Interviewer: The starting design is an 86-residue minibinder against a thiamine phosphate synthase/TenI domain-containing protein from Actinomycetota.

Target: MAPRLLVLTDRSQLPPGRSLVEQVSRCVDADARWVLLRERALPTPERTRLASELARLLHPVGGRLLVAAPDLGPGADGLHLRATDPPWTGRPLVVGRSVHDEAELRAAVAQGCDYVTLSPYAATASKPGYGPALGPAGLRRVLDAAPPDGTRVLALGGISPRNAAEAVAAGAHGVAVMGEVMRAGDPGSVIRDLLAALG

Starting binder: RRHYSDPRLRELLQSFEEFLRHAAKELENAAKAIEEQAQKIQDAGDGASAASFQRLEYLQRDYQDLQQEAAQDFQSRKSALAEFLA

A model of the two together, with the target as the first chain:
Amino acid sequence: MAPRLLVLTDRSQLPPGRSLVEQVSRCVDADARWVLLRERALPTPERTRLASELARLLHPVGGRLLVAAPDLGPGADGLHLRATDPPWTGRPLVVGRSVHDEAELRAAVAQGCDYVTLSPYAATASKPGYGPALGPAGLRRVLDAAPPDGTRVLALGGISPRNAAEAVAAGAHGVAVMGEVMRAGDPGSVIRDLLAALG
Amino acid sequence: RRHYSDPRLRELLQSFEEFLRHAAKELENAAKAIEEQAQKIQDAGDGASAASFQRLEYLQRDYQDLQQEAAQDFQSRKSALAEFLA
């Protein structure tokens, strides 16, 4: 079980006056079904409350909430690990991992991750200064060098409706998006365009 | 004049303190990961792999990302407190 479109949260990029819950609500109304709650600076009680609110949006429509390590709180359907996190012990419904090259992808496949985010795909305002963008050729080379097997690969980094289809044509199962959705005044429009691009 | 015994003020101050402690702990952990990787590279000497240097760079960027997230959250909480006291 793995997403084709994964929405990553980042409260720091929200439009003025917009709450994360409202931003995600608009995404879910536009048929987003997979959300990764990141918010590492948020203390555990606050992040747990936020996870419960997001789960209340997602679960009634069959959506799934993933939570970034280290804590798999109540309401979470899975865990997302950073590239450098140890393998998770215990068995949540879904396990994902951030990877950045073929060696990291190979390790994630060997660990049995359900999905990975492979980044950076394109240059992005959200995370300037990350290493060189993979692009479609770089994505193709990583996938050729480390066949993903049963692990689904989501392209991440600078993803927008303009390049999502390109990433899938290059071999990604789907895409993960953060800034283009988080910064949007109308995130539902962005989600609908992304879903259309994915087919 | 605002009433400084308002329990909402206590909640804002307690929440801000909890945030500062949490963010400091997260940043400390990220810094320790960098230090451990740097030590592994030093211990390997000329045998250090390209992957080891890539991992160090990744951990440094992870620290920078967390620092940026914490700084934004700090400003948001500072603004909320200022608005309450105005």

How does it sit?

Designer: All structures and binding effects here are predicted by computation, not measured in a laboratory. The binder's first helix lies against target Arg40 through Glu46. Its second helix presents acidic side chains to target Arg11, Arg40 and Arg82, and also reaches target His100 and the loop around Tyr130.

Interviewer: Take S15K+F19S+E69R. Binder Ser15 hydrogen-bonds to target Glu46, and Phe19 rests on target Pro43. Binder Glu69 sits near target Glu39 and bonds to the backbone of Arg40 and Ala41. What happens?

Designer: The variant scores far below the start, which remains the baseline. It has no reliable placement, so the three changes cannot be told apart.

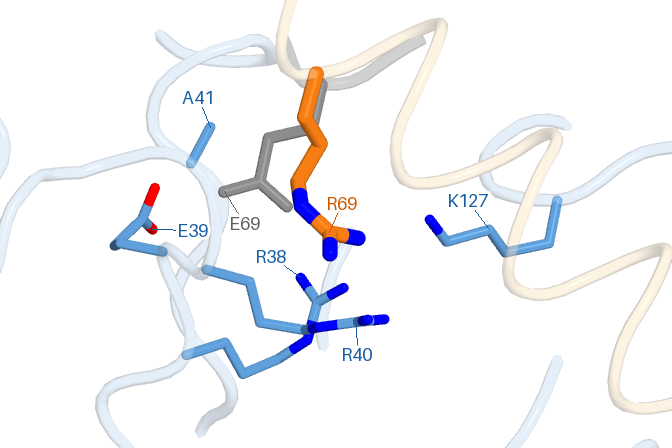
E69R, overlaid on the earlier pose, with the old side chain gray, the new orange, and target residues including Arg38, Glu39 and Arg40 blue. These views use one predicted model apiece and draw its polar contacts as dashes; the text follows the consensus of the predictions, so the two can differ.

Interviewer: And R55L+E69R+D73E? Besides Glu69, this replaces binder Arg55, which touches target Thr84, and Asp73, which forms a salt bridge with target Arg11.

Designer: The predicted effect is strongly negative, again without a dependable pose. Both variants share E69R, so a positive charge among the target's arginines may be unwelcome, though neither isolates it.

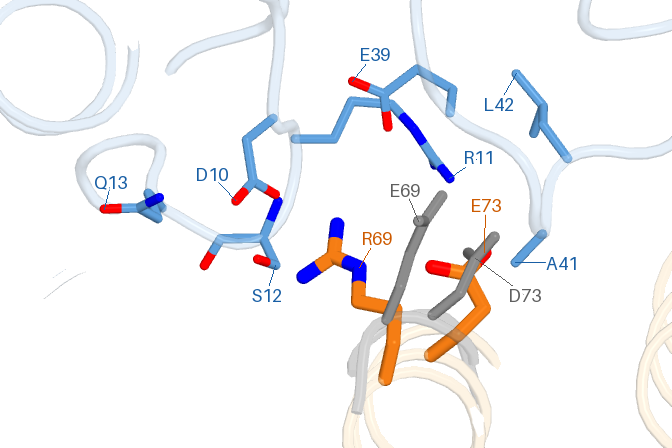
E69R+D73E, overlaid on the earlier pose near target Arg11, Glu39 and Ala41.

Interviewer: What about R61Y? Binder Arg61 bonds to the backbone of target Gly129 and leans on Tyr130.

Designer: It is a far better predicted binder and becomes the baseline. Tyr61 lies against target Lys127 and Tyr130 and bonds to the backbone of Pro128 and Tyr130. An aromatic ring probably suits this loop better than a positive charge beside a lysine. Binder Asp65 also switches its salt bridge from target Lys127 to Arg38, and binder Glu69 gains one with target Arg11.

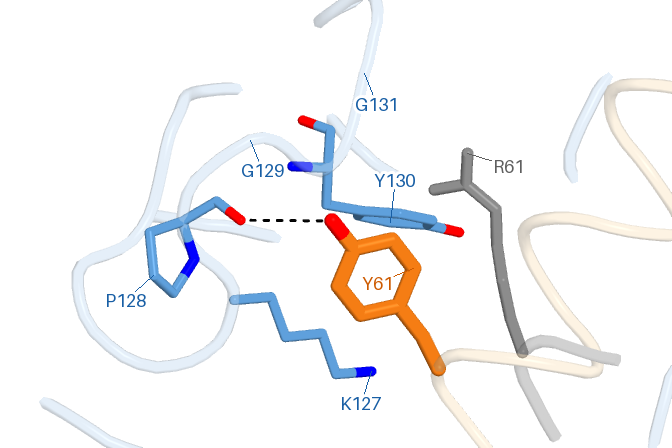
R61Y beside the target loop from Lys127 to Gly131.

Interviewer: Binder Tyr58 now contacts target His100 and Tyr130. How does Y58A fare?

Designer: It scores below the baseline. Alanine keeps no stable contact, suggesting that the ring supplies useful packing in this design.

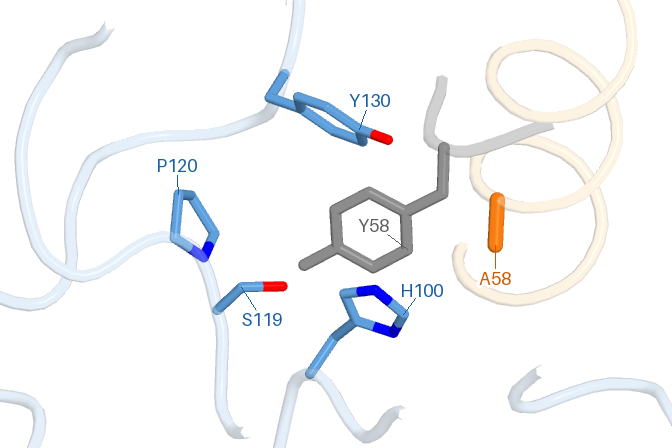
Y58A with target His100 and Tyr130.

Interviewer: Consider H22Y+L66H+Q72E. Binder His22 bonds to the backbone of target Arg40 and Leu42 and nestles against Ala41 through Pro43. Binder Leu66 touches target Arg40 and Ala41, and Gln72 touches target Ser12.

Designer: Together they are predicted to be highly deleterious, and the pose becomes uncertain. Tyrosine may be too large to preserve histidine's backbone bonds, but either other change could be responsible.

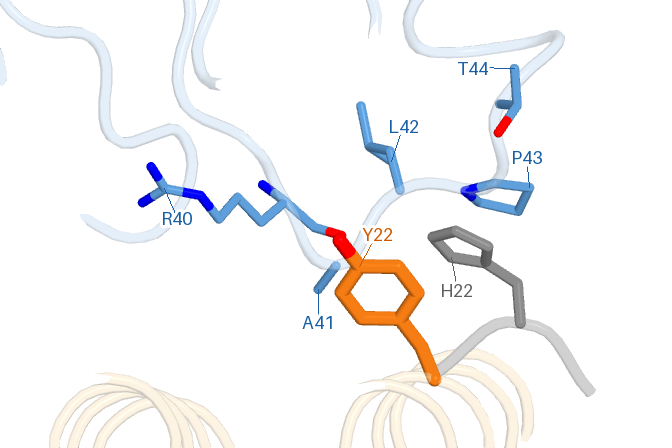
H22Y beside target Arg40 through Thr44.

Interviewer: What does Q68L do? Binder Gln68 has no lasting target contact.

Designer: The predicted effect is negative. Leucine finds no partner either, so the contacts leave this unexplained.

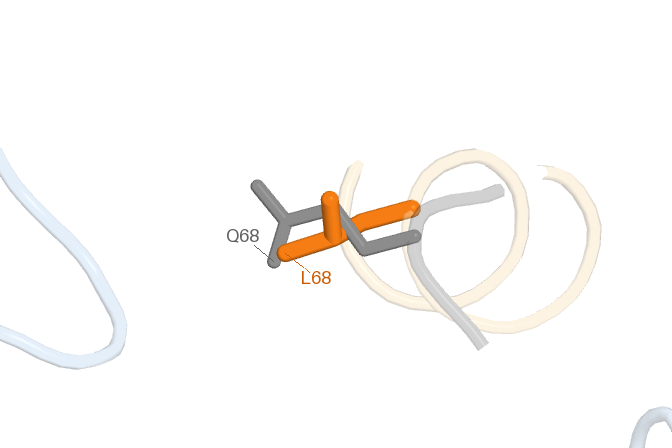
Q68L, with no target residue near enough to draw.

Interviewer: And D73S, at the binder aspartate paired with target Arg11?

Designer: That makes a poorer predicted binder. Serine holds no steady contact, binder Glu69 also loses its bridge to Arg11, and binder Ser15 loses its bond to target Glu46. The aspartate may help position neighboring parts of the interface.

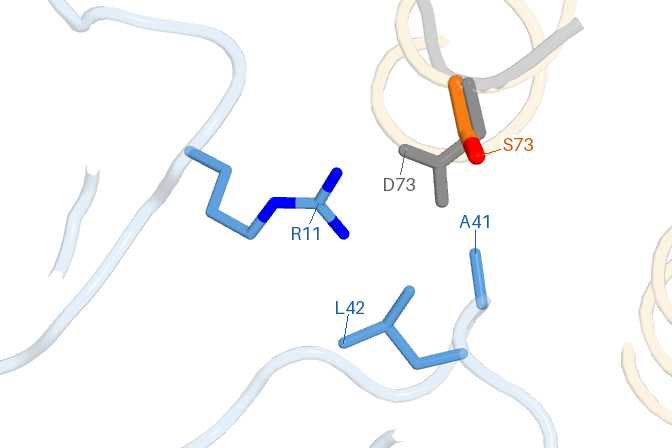
D73S with target Arg11, Ala41 and Leu42.

Interviewer: Binder Asp62 forms a salt bridge with target Arg40. What about D62E?

Designer: It is predicted to be deleterious. Glutamate keeps the charge but loses the bridge, presumably because its extra methylene misplaces the carboxylate.

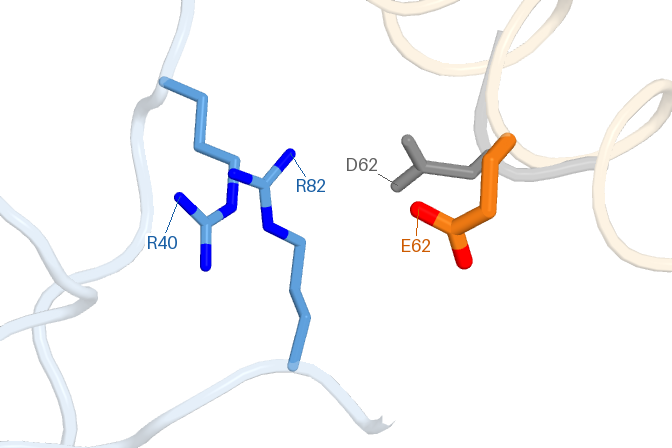
D62E with target Arg40 and Arg82.

Interviewer: In this baseline, binder Arg55 pairs with target Glu104. How does R55H compare?

Designer: It scores below the baseline. Histidine only grazes target Thr84 and Glu104. Being shorter and mostly uncharged, it probably cannot replace the salt bridge.

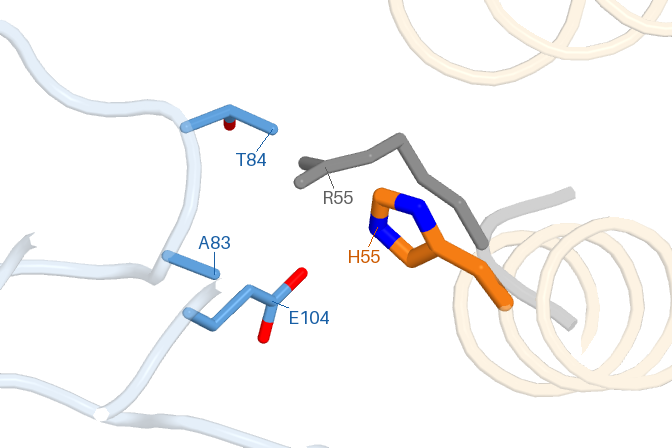
R55H near target Ala83, Thr84 and Glu104.

Interviewer: What of D62S+A70K+D73Y? The binder's two aspartates pair with target Arg40 and Arg11, while its Ala70 brushes target Ala41.

Designer: This is a much poorer predicted binder, with no trustworthy pose. Removing both salt bridges is a plausible cause, although the added bulk and positive charge could also matter.

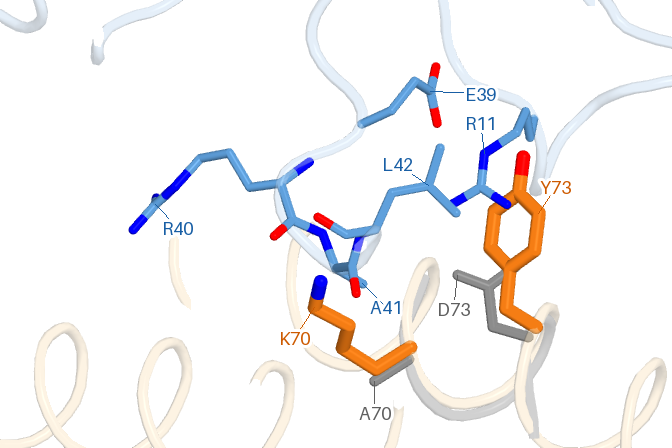
A70K+D73Y, overlaid on the earlier pose near target Arg11, Arg40 and Ala41.

Interviewer: Binder Gln72 rests against target Ser12. What happens with Q72H?

Designer: The predicted effect is positive, and it joins R61Y in the baseline. His72 contacts both Ser12 and Arg11 of the target, so its flat ring may offer a broader packing surface.

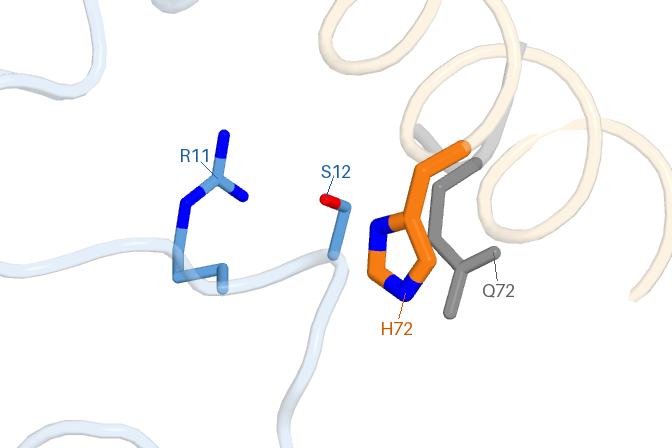
Q72H with target Arg11 and Ser12.

Interviewer: Binder Gln68 now just reaches target Ser12. And Q68R?

Designer: It is predicted to be neutral and is not kept. Arginine makes the same glancing contact, apparently adding little.

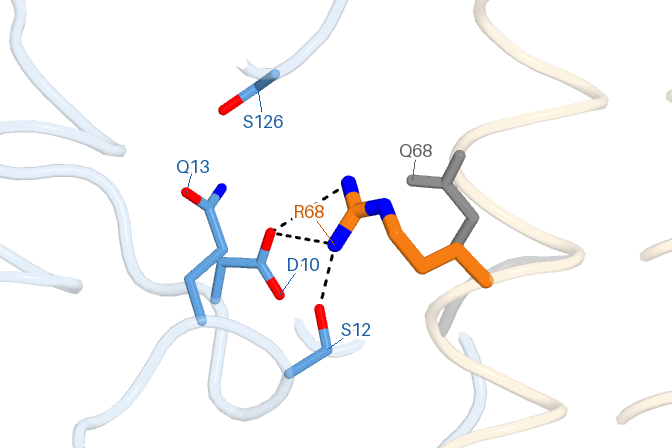
Q68R near target Asp10, Ser12 and Gln13.

Interviewer: How about D62W, at the binder's bridge to target Arg40?

Designer: It scores far below the baseline and cannot be placed with confidence. Taken with D62E, this suggests that the site favors a side chain both short and acidic.

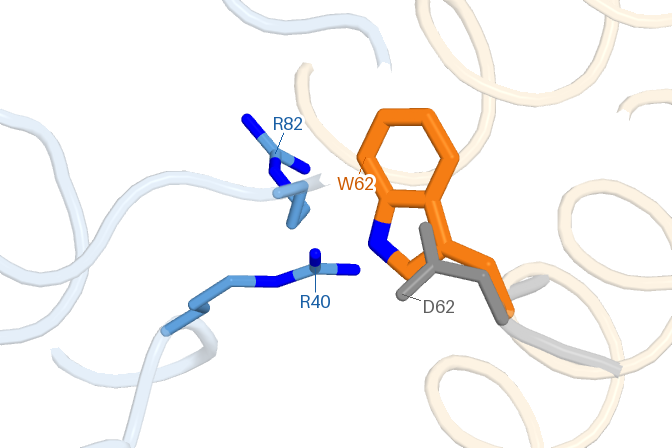
D62W, overlaid on the earlier pose beside target Arg40 and Arg82.

Interviewer: Take A51H+Q54I+Q68R. Binder Ala51 lightly touches target Asp101, binder Gln54 has no steady partner, and Gln68 skims target Ser12.

Designer: The combination is predicted to be beneficial, and all three changes enter the baseline. His51 hydrogen-bonds to target Asp101 and fits against it, Ala103 and Glu104. Binder Ile54 and Arg68 make only marginal contacts. The new histidine contacts could explain the gain, and Q68R alone is neutral, but no variant separates A51H from Q54I.

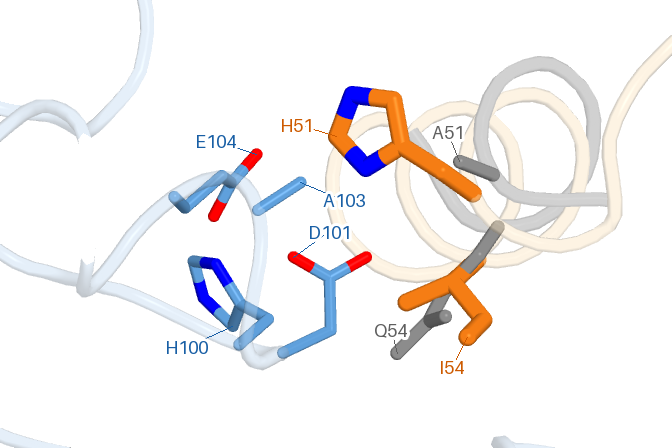
A51H+Q54I with target His100, Asp101, Ala103 and Glu104.

Interviewer: What about K78V? Binder Lys78 makes no persistent contact with the target.

Designer: It scores about level with the baseline, so lysine stays. Valine makes none either, which probably explains the indifference.

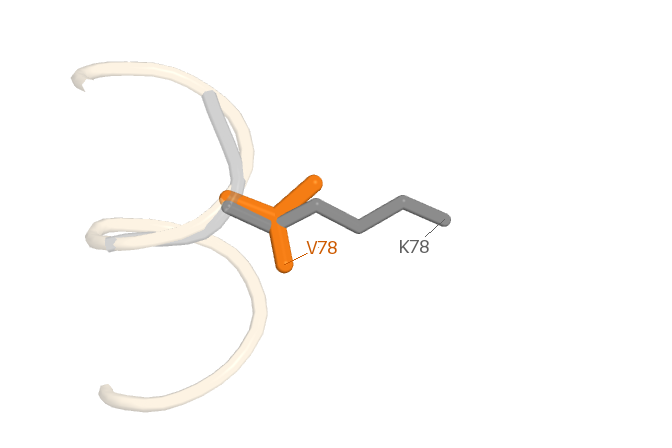
K78V, with no target residue within drawing range.

Interviewer: Binder Ala30, in the first helix, also lacks a steady partner. What does A30D do?

Designer: The predicted effect is neutral, and it is not carried forward. Asp30 forms salt bridges with target Arg40 and Arg82, and binder Glu26 gains one with Arg40, but binder Asp62 loses its own. The acids may be competing for the same arginine.

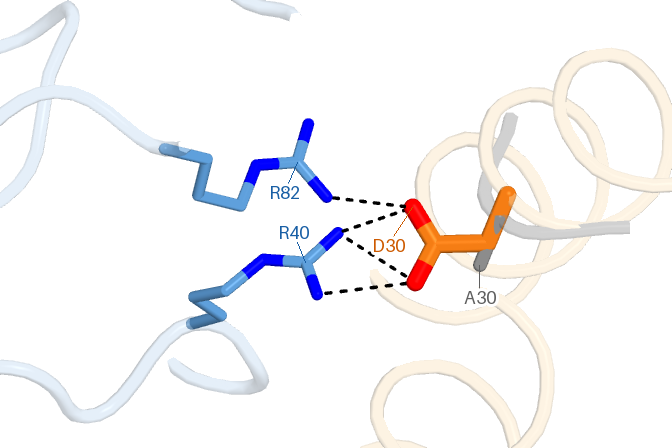
A30D with target Arg40 and Arg82.

Interviewer: And Y58A on this baseline? Binder Tyr58 now touches target Ala83, His100, Glu104 and Tyr130, and hydrogen-bonds to Glu104.

Designer: This time it is predicted to be neutral, and tyrosine stays. Ala58 still touches target His100, while binder Ile54 settles against target His100 and Asp101. That packing may compensate for the missing ring, so the cost of a change can depend on its neighbors.

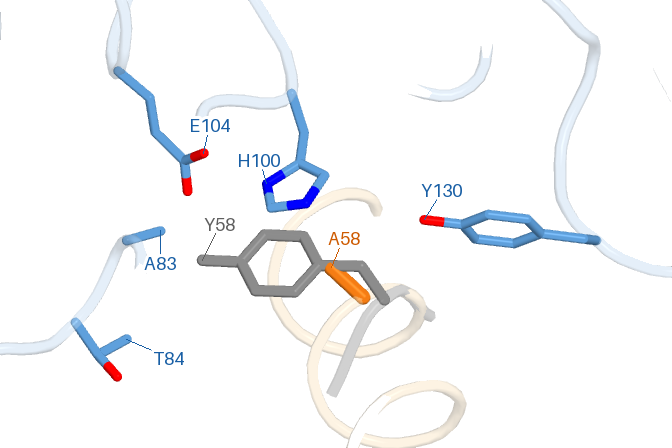
Y58A among target Ala83, His100, Glu104 and Tyr130.

Interviewer: Which design comes out best overall?

Designer: The one carrying A51H+Q54I+R61Y+Q68R+Q72H. It is a far better predicted binder than the start, with a confidently modelled interface.

Final binder: RRHYSDPRLRELLQSFEEFLRHAAKELENAAKAIEEQAQKIQDAGDGASAHSFIRLEYLQYDYQDLQREAAHDFQSRKSALAEFLA

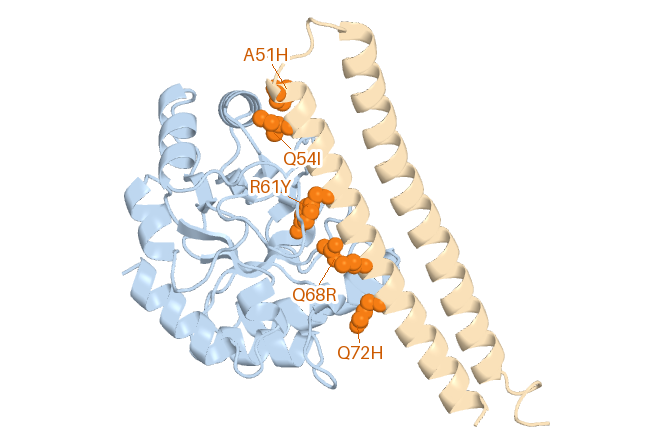
The final complex, with the target pale blue, the binder pale orange and side chains that differ from the start as orange spheres.

Interviewer: What does this target want from a binder?

Designer: The predictions favor short acids at binder positions 62 and 73, facing target Arg40 and Arg11, and arginine at 55, reaching target Glu104. They also favor rings against the target's surface: tyrosine at 61 for target Lys127 and Tyr130, and histidine at 72 for target Ser12. Around target His100 to Glu104, they favor binder His51 and Ile54 together, with Tyr58 mattering less once those are present.

Binder His22 and Glu69 look worth keeping, though the evidence comes only from combined changes. The predictions argue against lengthening Asp62, removing the charge of Asp73 or Arg55, and placing leucine at 68. They show no gain from new salt bridges that displace an existing one.